Student: A methionine sits on a helix of the flagellar protein FlgN, in a site bordered by arginines and lysines. How does a nanobody fit there?

The target sequence is: MSDALVDKLLESFDELDRCIAVTKEVLGNKKGVPEDVVSRVNQYSDIVSKQRSLAEELRSHITGQNWSEVARHVKLINGLSTMIRDDAQAILSGAYNTVSSEKAEELLS

The starting nanobody, numbered sequentially rather than by an antibody scheme, is: QVQLQESGGGLVQPGGSLRLSCAASGTTFELLLMGWYRQAPGKERELVASINPFNRTKYAESVEGRFTISRDNVKNTLYLQMNSLKPEDTAMYYCRDNIEDSWGQGTQVTVSS

Here is the predicted structure of the unmutated complex.
């Protein structure tokens, strides 16, 4: 049970990493991208690395039956994932309306 | 659970400035979606400004250009710099962690001649 929760979170981070990689590729092909958008996307990988650290801490909290910390870590991890996906989706929606909507739809689904 | 404590409110004349602070404890502050909200008497609590872990900010239209949200991840403190204050900015101002849904107790800002 405890290992299944952490494993599911780790799988979701692999999916986030793929989403980030495609977002970076799309931005690299788009002209006129503001520098703050590029910097923001480059920070996503650092955030996912912190999410992985929080997920690994869950193993200790589950073993120690610290259920309030387990719930807090899961809320934080999922909140960060939602923020990354929402931001990436907004960027991709603006980027693909004239170039490659099919590729963007695959990533967003 | 994160504990939030606001400070820096007070009485100020129109056109004046205030800087609100929100001290956070018991959490990983740099990973939070933090915000300032305000509630005037007889009105609903409304979002004033927010800042996410990527330092992307959002502002209510009524305060854009006058207010600046920021954070200090070393001091675990959220700030709201309020410039060009107007009587309609009078409200109780609250700090919020939007991920854990935690609120501070509020600090009063009164803009009056």
């Amino acid at each position: 049970m405890s290992d299944a929760l952490v494993d599911k979170l780790l799988e979701s981070f692999d999916e986030l990493d793929r989403c980030i990689a495609v977002t970076k590729e799309v931005l690299g092909n788009k002209k006129g991208v503001p520098e703050d958008v590029v910097s923001r996307v480059n920070q996503y990988s650092d955030i996912v690395s912190k999410q992985r650290s929080l997920a690994e801490e869950l193993r200790s909290h589950i073993t120690g039956q610290n259920w309030s910390e387990v719930a807090r870590h899961v809320k934080l991890i999922n909140g960060l994932s939602t923020m990354i996906r929402d931001d990436a989706q907004a960027i991709l929606s603006g980027a693909y309306n004239t170039v490659s909507s099919e590729k963007a739809e695959e990533l967003l689904s | 659970q994160v504990q939030l404590q606001e400070s820096g409110g007070g009485l100020v004349q129109p056109g004046g400035s205030l800087r609100l602070s929100c001290a956070a404890s018991g959490t990983t502050f740099e990973l939070l979606l933090m915000g300032w909200y305000r509630q005037a008497p007889g009105k609903e609590r409304e979002l004033v400004a927010s800042i996410n872990p990527f330092n992307r900010t959002k502002y209510a239209e009524s305060v854009e250009g006058r207010f600046t949200i920021s954070r200090d991840n070393v001091k675990n403190t959220l700030y709201l710099q309020m410039n060009s204050l107007k009587p309609e900015d009078t409200a109780m101002y609250y700090c919020r962690d939007n991920i854990e849904d935690s609120w501070g107790q509020g600090t009063q800002v009164t803009v009056s001649s």

Tutor: All three binder loops reach this helical site, with CDR1 and CDR2 meeting that methionine, Met83. Structures and outcomes here are predicted by computer, not measured. Each round modifies the best design so far, the incumbent.

Student: The first round puts isoleucine in place of both Leu31 and Leu32 in CDR1. Leu31 rests against the target's Lys50, Leu76 and Leu80, while Leu32 only grazes Leu76. What happens?

Tutor: Computed binding goes down sharply, and no reliable pose emerges. Branching near the backbone may fit poorly, but the two replacements cannot be judged separately.

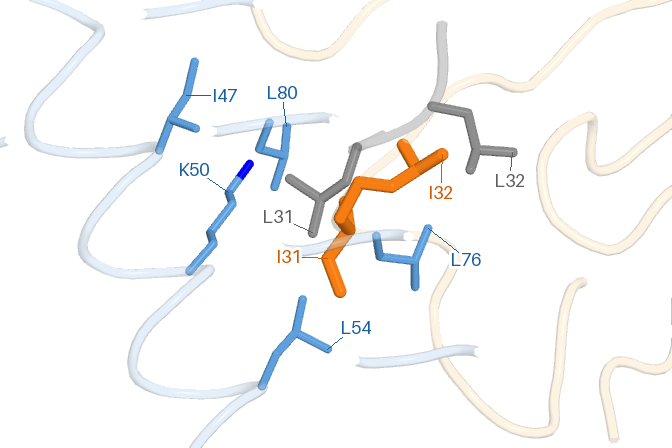
Isoleucines in place of Leu31 and Leu32 near Lys50, Leu76 and Leu80, with old side chains gray, new ones orange and target residues blue. Dashes in these pictures mark polar contacts in a single prediction; the text counts only contacts that most of the models share.

Student: What about valine in place of Leu31 alone, facing the same three residues?

Tutor: Computed binding goes down, with the pose uncertain. Valine is probably too short to cover that patch.

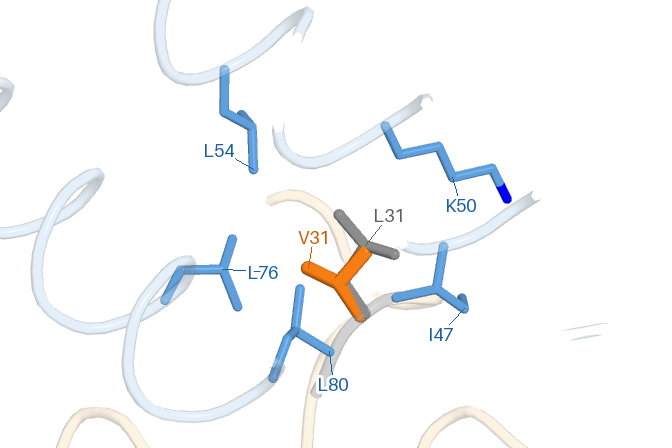
Valine in place of Leu31, overlaid on the earlier pose near Lys50, Leu76 and Leu80.

Student: And tyrosine in place of Leu31, with alanine in place of Pro53, a CDR2 residue touching the target's Leu80 and Met83?

Tutor: Computed binding goes up, and this becomes the incumbent. Tyr31 meets the target's Ile47 and Lys50, and Ala53 keeps Met83. The binder's Asn52 and Phe54 also reach Met83, while Leu33 lets go. A broader side chain or a more adaptable loop could be responsible.

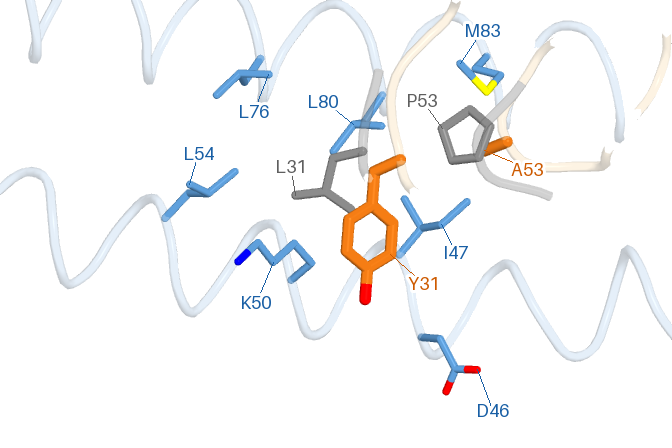
Tyrosine in place of Leu31 and alanine in place of Pro53, near Ile47, Lys50, Leu80 and Met83.

Student: Phe54 in CDR2 now touches the target's Arg40, Gln43, Tyr44, Ile47, Met83 and Asp87. How does histidine in place of Phe54 fare?

Tutor: Computed binding goes down steeply, leaving no dependable pose. Burying a polar ring in this partly oily pocket is probably costly.

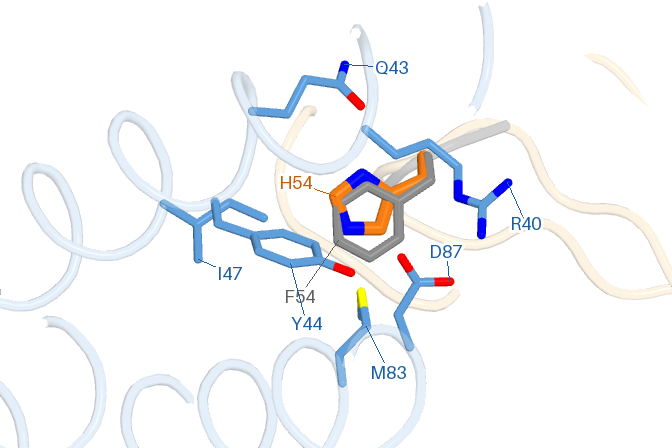
Histidine in place of Phe54, overlaid on the earlier pose near Arg40, Tyr44, Ile47 and Met83.

Student: In CDR3, Glu100 forms a salt bridge with the target's Arg72. What does tyrosine in place of Glu100 do?

Tutor: It makes computed binding go up, so Tyr100 joins the incumbent. The ring lies against Arg72 and Lys75, and the binder's Phe54 picks up Ile84. Aromatic faces suit long, positively charged side chains, which may offset the lost salt bridge.

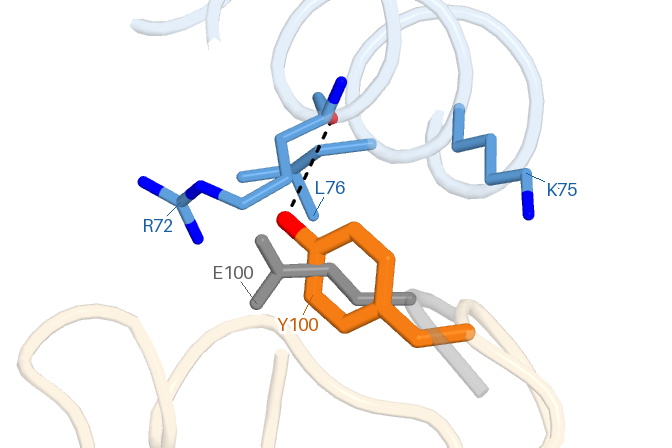
Tyrosine in place of Glu100, beside Arg72, Lys75 and Leu76.

Student: Leu33 in CDR1 only brushes the target's Met83. What about isoleucine in place of Leu33?

Tutor: Computed binding goes down. Ile33 makes no lasting contact with the target, but so small a change in contact hardly explains the result.

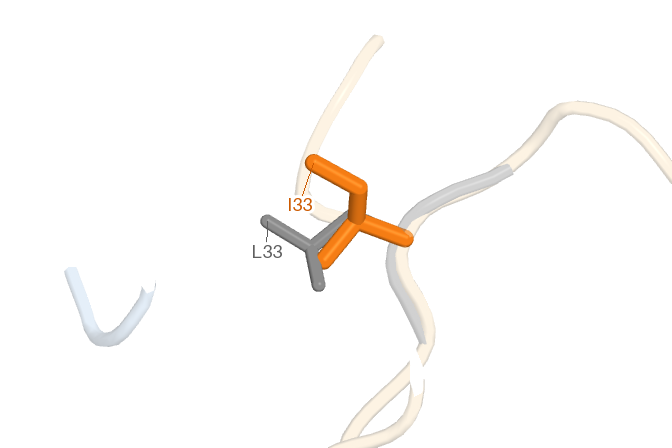
Isoleucine in place of Leu33, with the old binder overlaid on the new pose and no target residue close enough to draw.

Student: And phenylalanine in place of Tyr100, against the target's Arg72 and Lys75?

Tutor: Computed binding holds about level, and the incumbent stays. Phenylalanine keeps both contacts, suggesting the hydroxyl is dispensable.

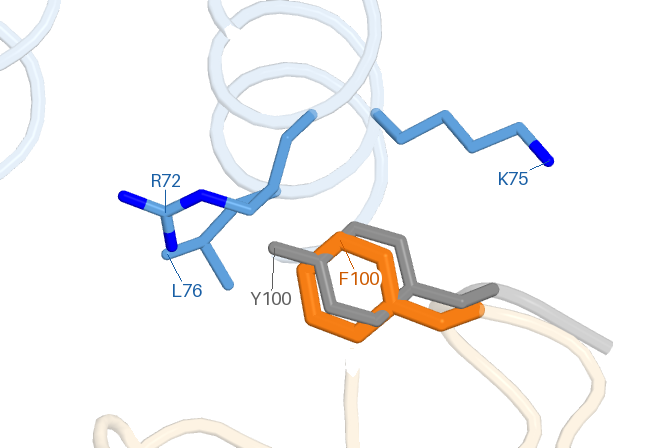
Phenylalanine in place of Tyr100, beside Arg72 and Lys75.

Student: How about tryptophan in place of Tyr100, facing that same pair?

Tutor: Computed binding goes down a long way, and the pose becomes unreliable. The double ring may be too bulky to sit the same way.

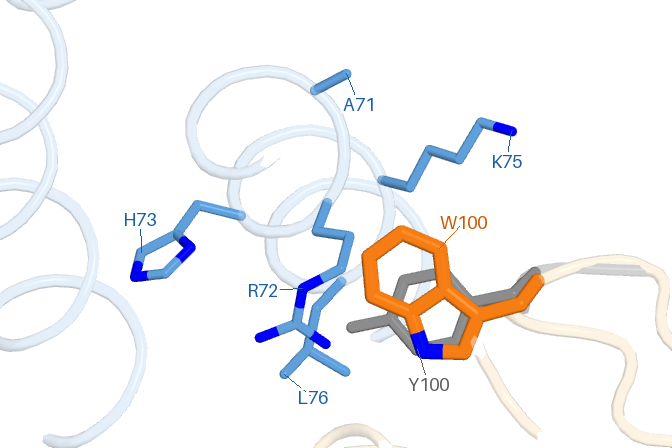
Tryptophan in place of Tyr100, overlaid on the earlier pose near Arg72, Lys75 and Leu76.

Student: With alanine in place of Tyr100, what becomes of that grip on Arg72 and Lys75?

Tutor: Computed binding goes down heavily. Alanine only skims Lys75, and the pose shifts: the binder's Ile99 gains Lys75 while Phe54 loses Ile84. A methyl group apparently lacks the reach needed here.

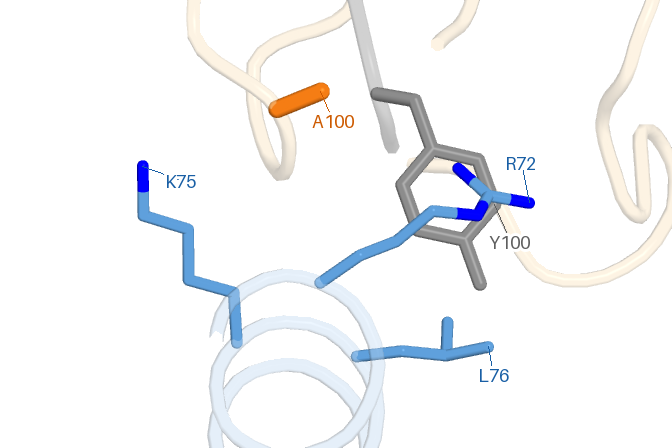
Alanine in place of Tyr100, near Arg72 and Lys75.

Student: With Tyr100 present, Phe54 touches the target's Arg40, Gln43, Tyr44, Ile47, Met83 and Ile84. What does histidine in place of Phe54 do in this setting?

Tutor: Again computed binding goes down sharply, without a trustworthy pose. The pocket seems to reject the polar ring in both backgrounds.

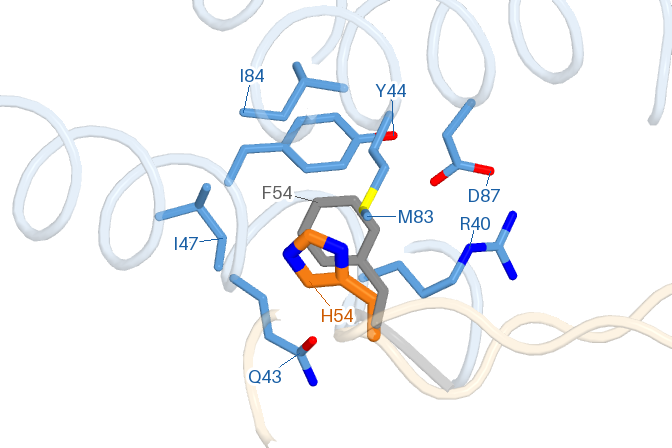
Histidine in place of Phe54, overlaid on the earlier pose near Tyr44, Ile47, Met83 and Ile84.

Student: This round has arginine in place of Tyr31, which touches the target's Ile47, Lys50 and Leu80, and leucine in place of Ile99, which touches Leu76, Gly79 and Met83 from CDR3. The result?

Tutor: Computed binding goes down by a wide margin, and no pose is convincing. Arginine could be repelled by Lys50, though the leucine may contribute too.

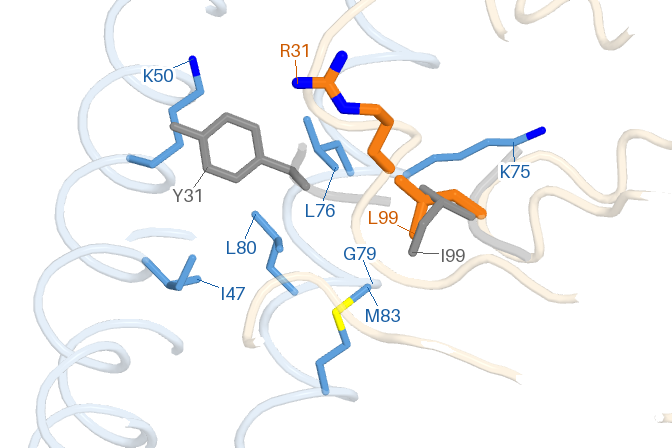
Arginine in place of Tyr31 and leucine in place of Ile99, overlaid on the earlier pose near Lys50, Leu76, Leu80 and Met83.

Student: What about arginine in place of Tyr100, where the ring meets the target's Arg72 and Lys75?

Tutor: Down goes computed binding, steeply, with no settled pose. Adding a positive charge beside two others is the likely problem.

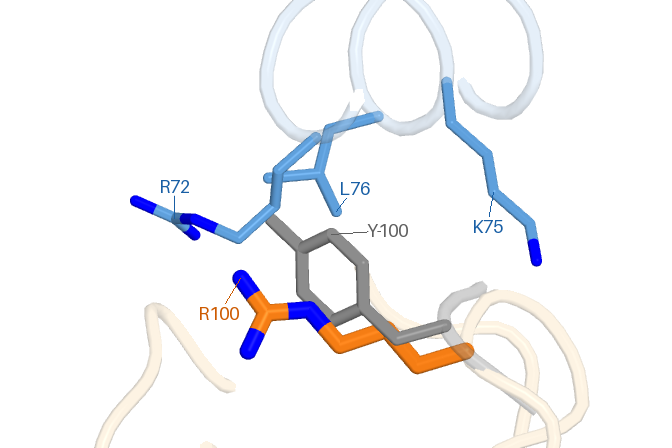
Arginine in place of Tyr100, near Arg72 and Lys75.

Student: And leucine in place of Phe54, in the pocket running from the target's Arg40 and Tyr44 to Met83 and Ile84?

Tutor: Computed binding goes up substantially, and Leu54 is carried forward. It keeps Arg40, Gln43, Tyr44 and Met83, adds Asp87, and gives up Ile47 and Ile84. The binder's Ile99 trades Gly79 for Lys75. Leucine stays nonpolar, unlike histidine, and may seat more comfortably than a flat phenyl ring.

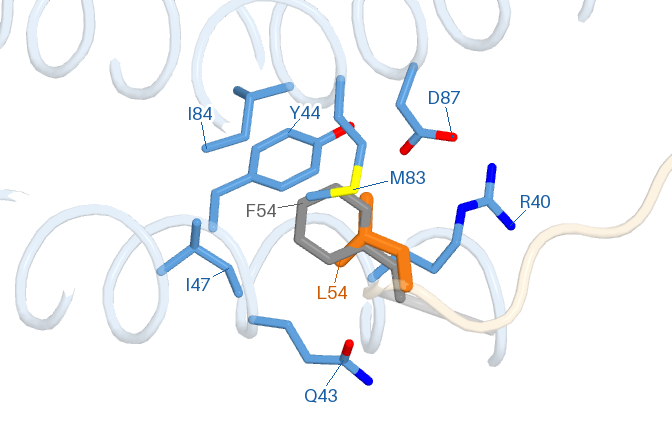
Leucine in place of Phe54, among Arg40, Gln43, Tyr44, Met83 and Asp87.

Student: Tyr31 now leans on the target's Lys50 and Leu80. How does serine in place of Tyr31 fare?

Tutor: Computed binding goes down greatly, and the pose is unresolved. Serine keeps a hydroxyl but presumably cannot span the gap the ring fills.

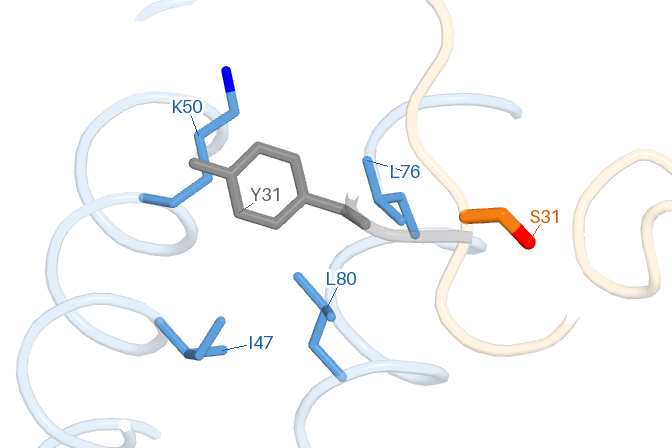
Serine in place of Tyr31, overlaid on the earlier pose near Lys50 and Leu80.

Student: Tyr100 still touches the target's Arg72 and Lys75. What does tryptophan in place of Tyr100 do alongside Leu54?

Tutor: Here too computed binding goes down sharply, with no reliable pose. The change in CDR2 does not appear to make the larger ring fit.

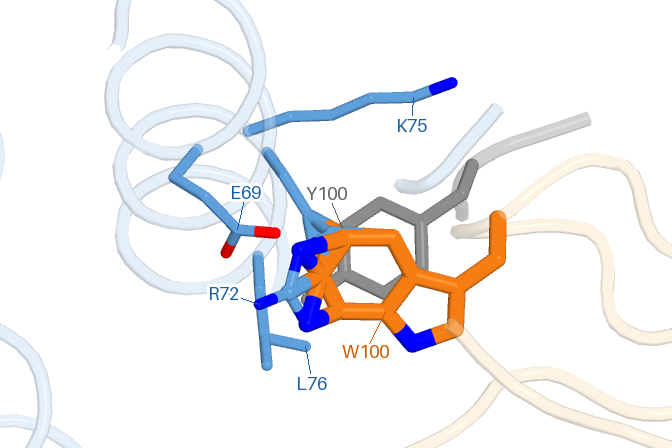
Tryptophan in place of Tyr100, near Glu69, Arg72 and Lys75.

Student: And asparagine in place of Tyr31, next to the target's Lys50 and Leu80?

Tutor: Computed binding goes down drastically, and the binder finds no clear placement. A short polar amide probably offers too little surface to Leu80 and the lysine's carbon chain.

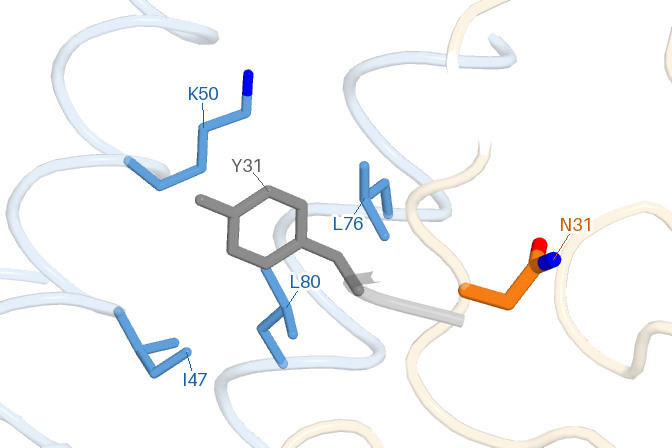
Asparagine in place of Tyr31, overlaid on the earlier pose near Lys50 and Leu80.

Student: Arg56 in CDR2 forms a salt bridge with the target's Asp87 but also presses against the like-charged Arg40. What about histidine in place of Arg56, plus tryptophan in place of Tyr100 at Arg72 and Lys75?

Tutor: Computed binding goes down, though less than with tryptophan alone. His56 touches the target's Thr98 instead, Trp100 keeps only Arg72, and the binder's Asp101 forms a salt bridge with Lys75. That bridge may soften the loss, but histidine's effect alongside Tyr100 remains unknown.

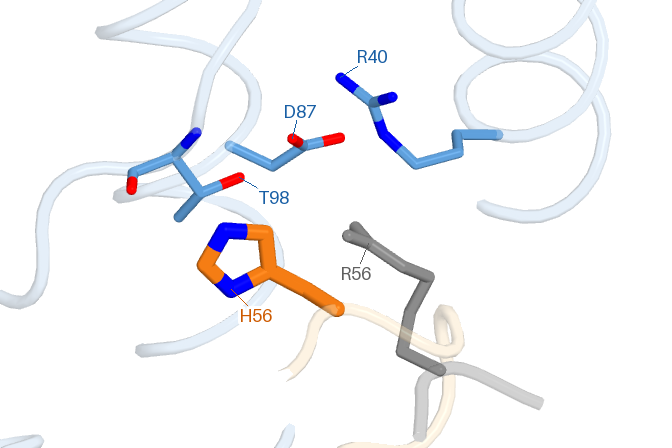
Histidine in place of Arg56, with Arg40, Asp87 and Thr98.

Student: Asn52 in CDR2 lies against the target's Met83. What follows from leucine in place of Asn52?

Tutor: Computed binding goes down severely. The binder adopts a different pose, with Leu52 touching Met83, Glu105 and Leu108. Asparagine may help shape the loop in a way leucine cannot.

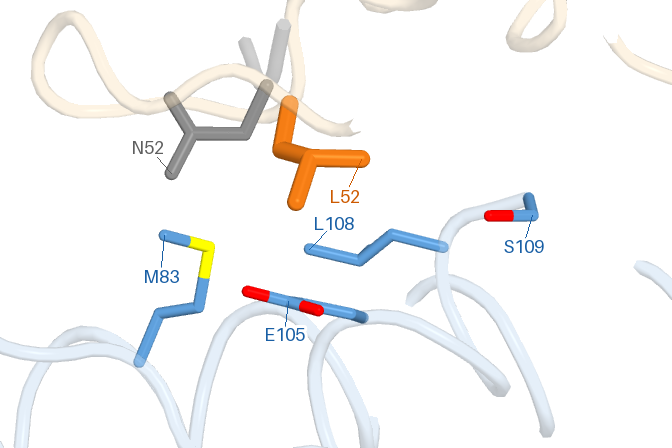
Leucine in place of Asn52, near Met83, Glu105 and Leu108.

Student: And glutamate in place of Tyr100, putting the original residue back by the target's Arg72 and Lys75?

Tutor: Computed binding is essentially unchanged, so the incumbent keeps tyrosine. Glutamate restores the Arg72 salt bridge and loses Lys75. Tyrosine's earlier advantage seems to depend on background, since it disappears with Leu54 present.

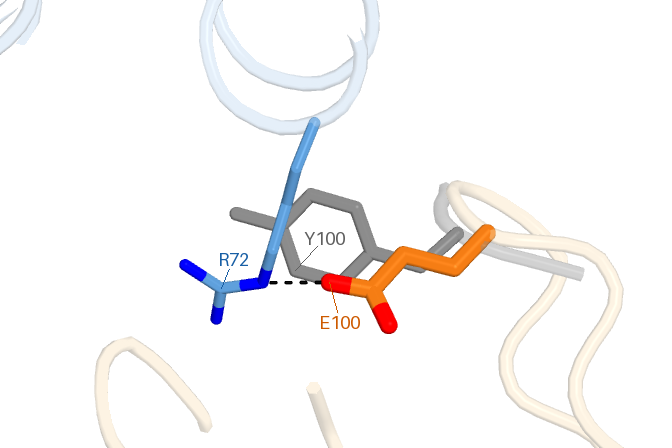
Glutamate in place of Tyr100 beside Arg72, with the old binder overlaid on the new pose.

Student: Which design comes out best overall?

Tutor: The one carrying Tyr31, Ala53, Leu54 and Tyr100. Its computed binding is far above the start's, and its interface is confidently predicted.

Its sequence is: QVQLQESGGGLVQPGGSLRLSCAASGTTFEYLLMGWYRQAPGKERELVASINALNRTKYAESVEGRFTISRDNVKNTLYLQMNSLKPEDTAMYYCRDNIYDSWGQGTQVTVSS

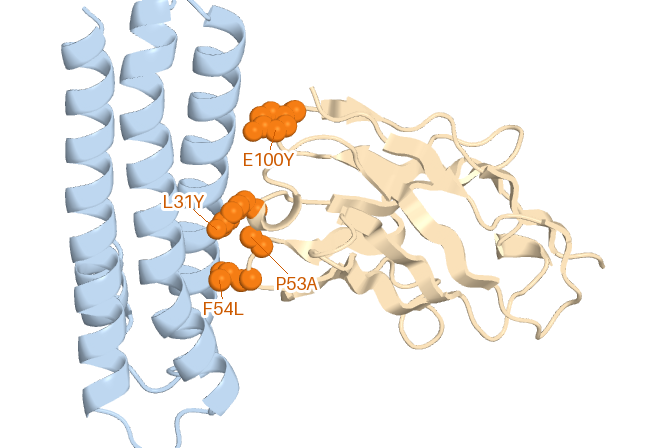
The final complex, with the target pale blue, the binder pale orange and side chains that differ from the start as orange spheres.

Student: So what does this target want from a binder?

Tutor: The predictions favor a nonpolar side chain at binder position 54, leucine above phenylalanine, in the pocket formed by the target's Arg40, Gln43, Tyr44 and Met83. The binder's Asn52 and Ala53 also cover Met83, and Arg56 pairs with the target's Asp87.

At position 31 they favor a sizable, uncharged side chain against the target's Lys50 and Leu80. Tyrosine serves, although its gain comes together with Ala53. In CDR3, Ile99 rests on the target's Lys75 and Leu76, and position 100 can meet Arg72 with either a single aromatic ring or a glutamate.

They disfavor small or short polar residues at 31, isoleucine at 33, leucine at 52, histidine at 54, and alanine, tryptophan or arginine at 100.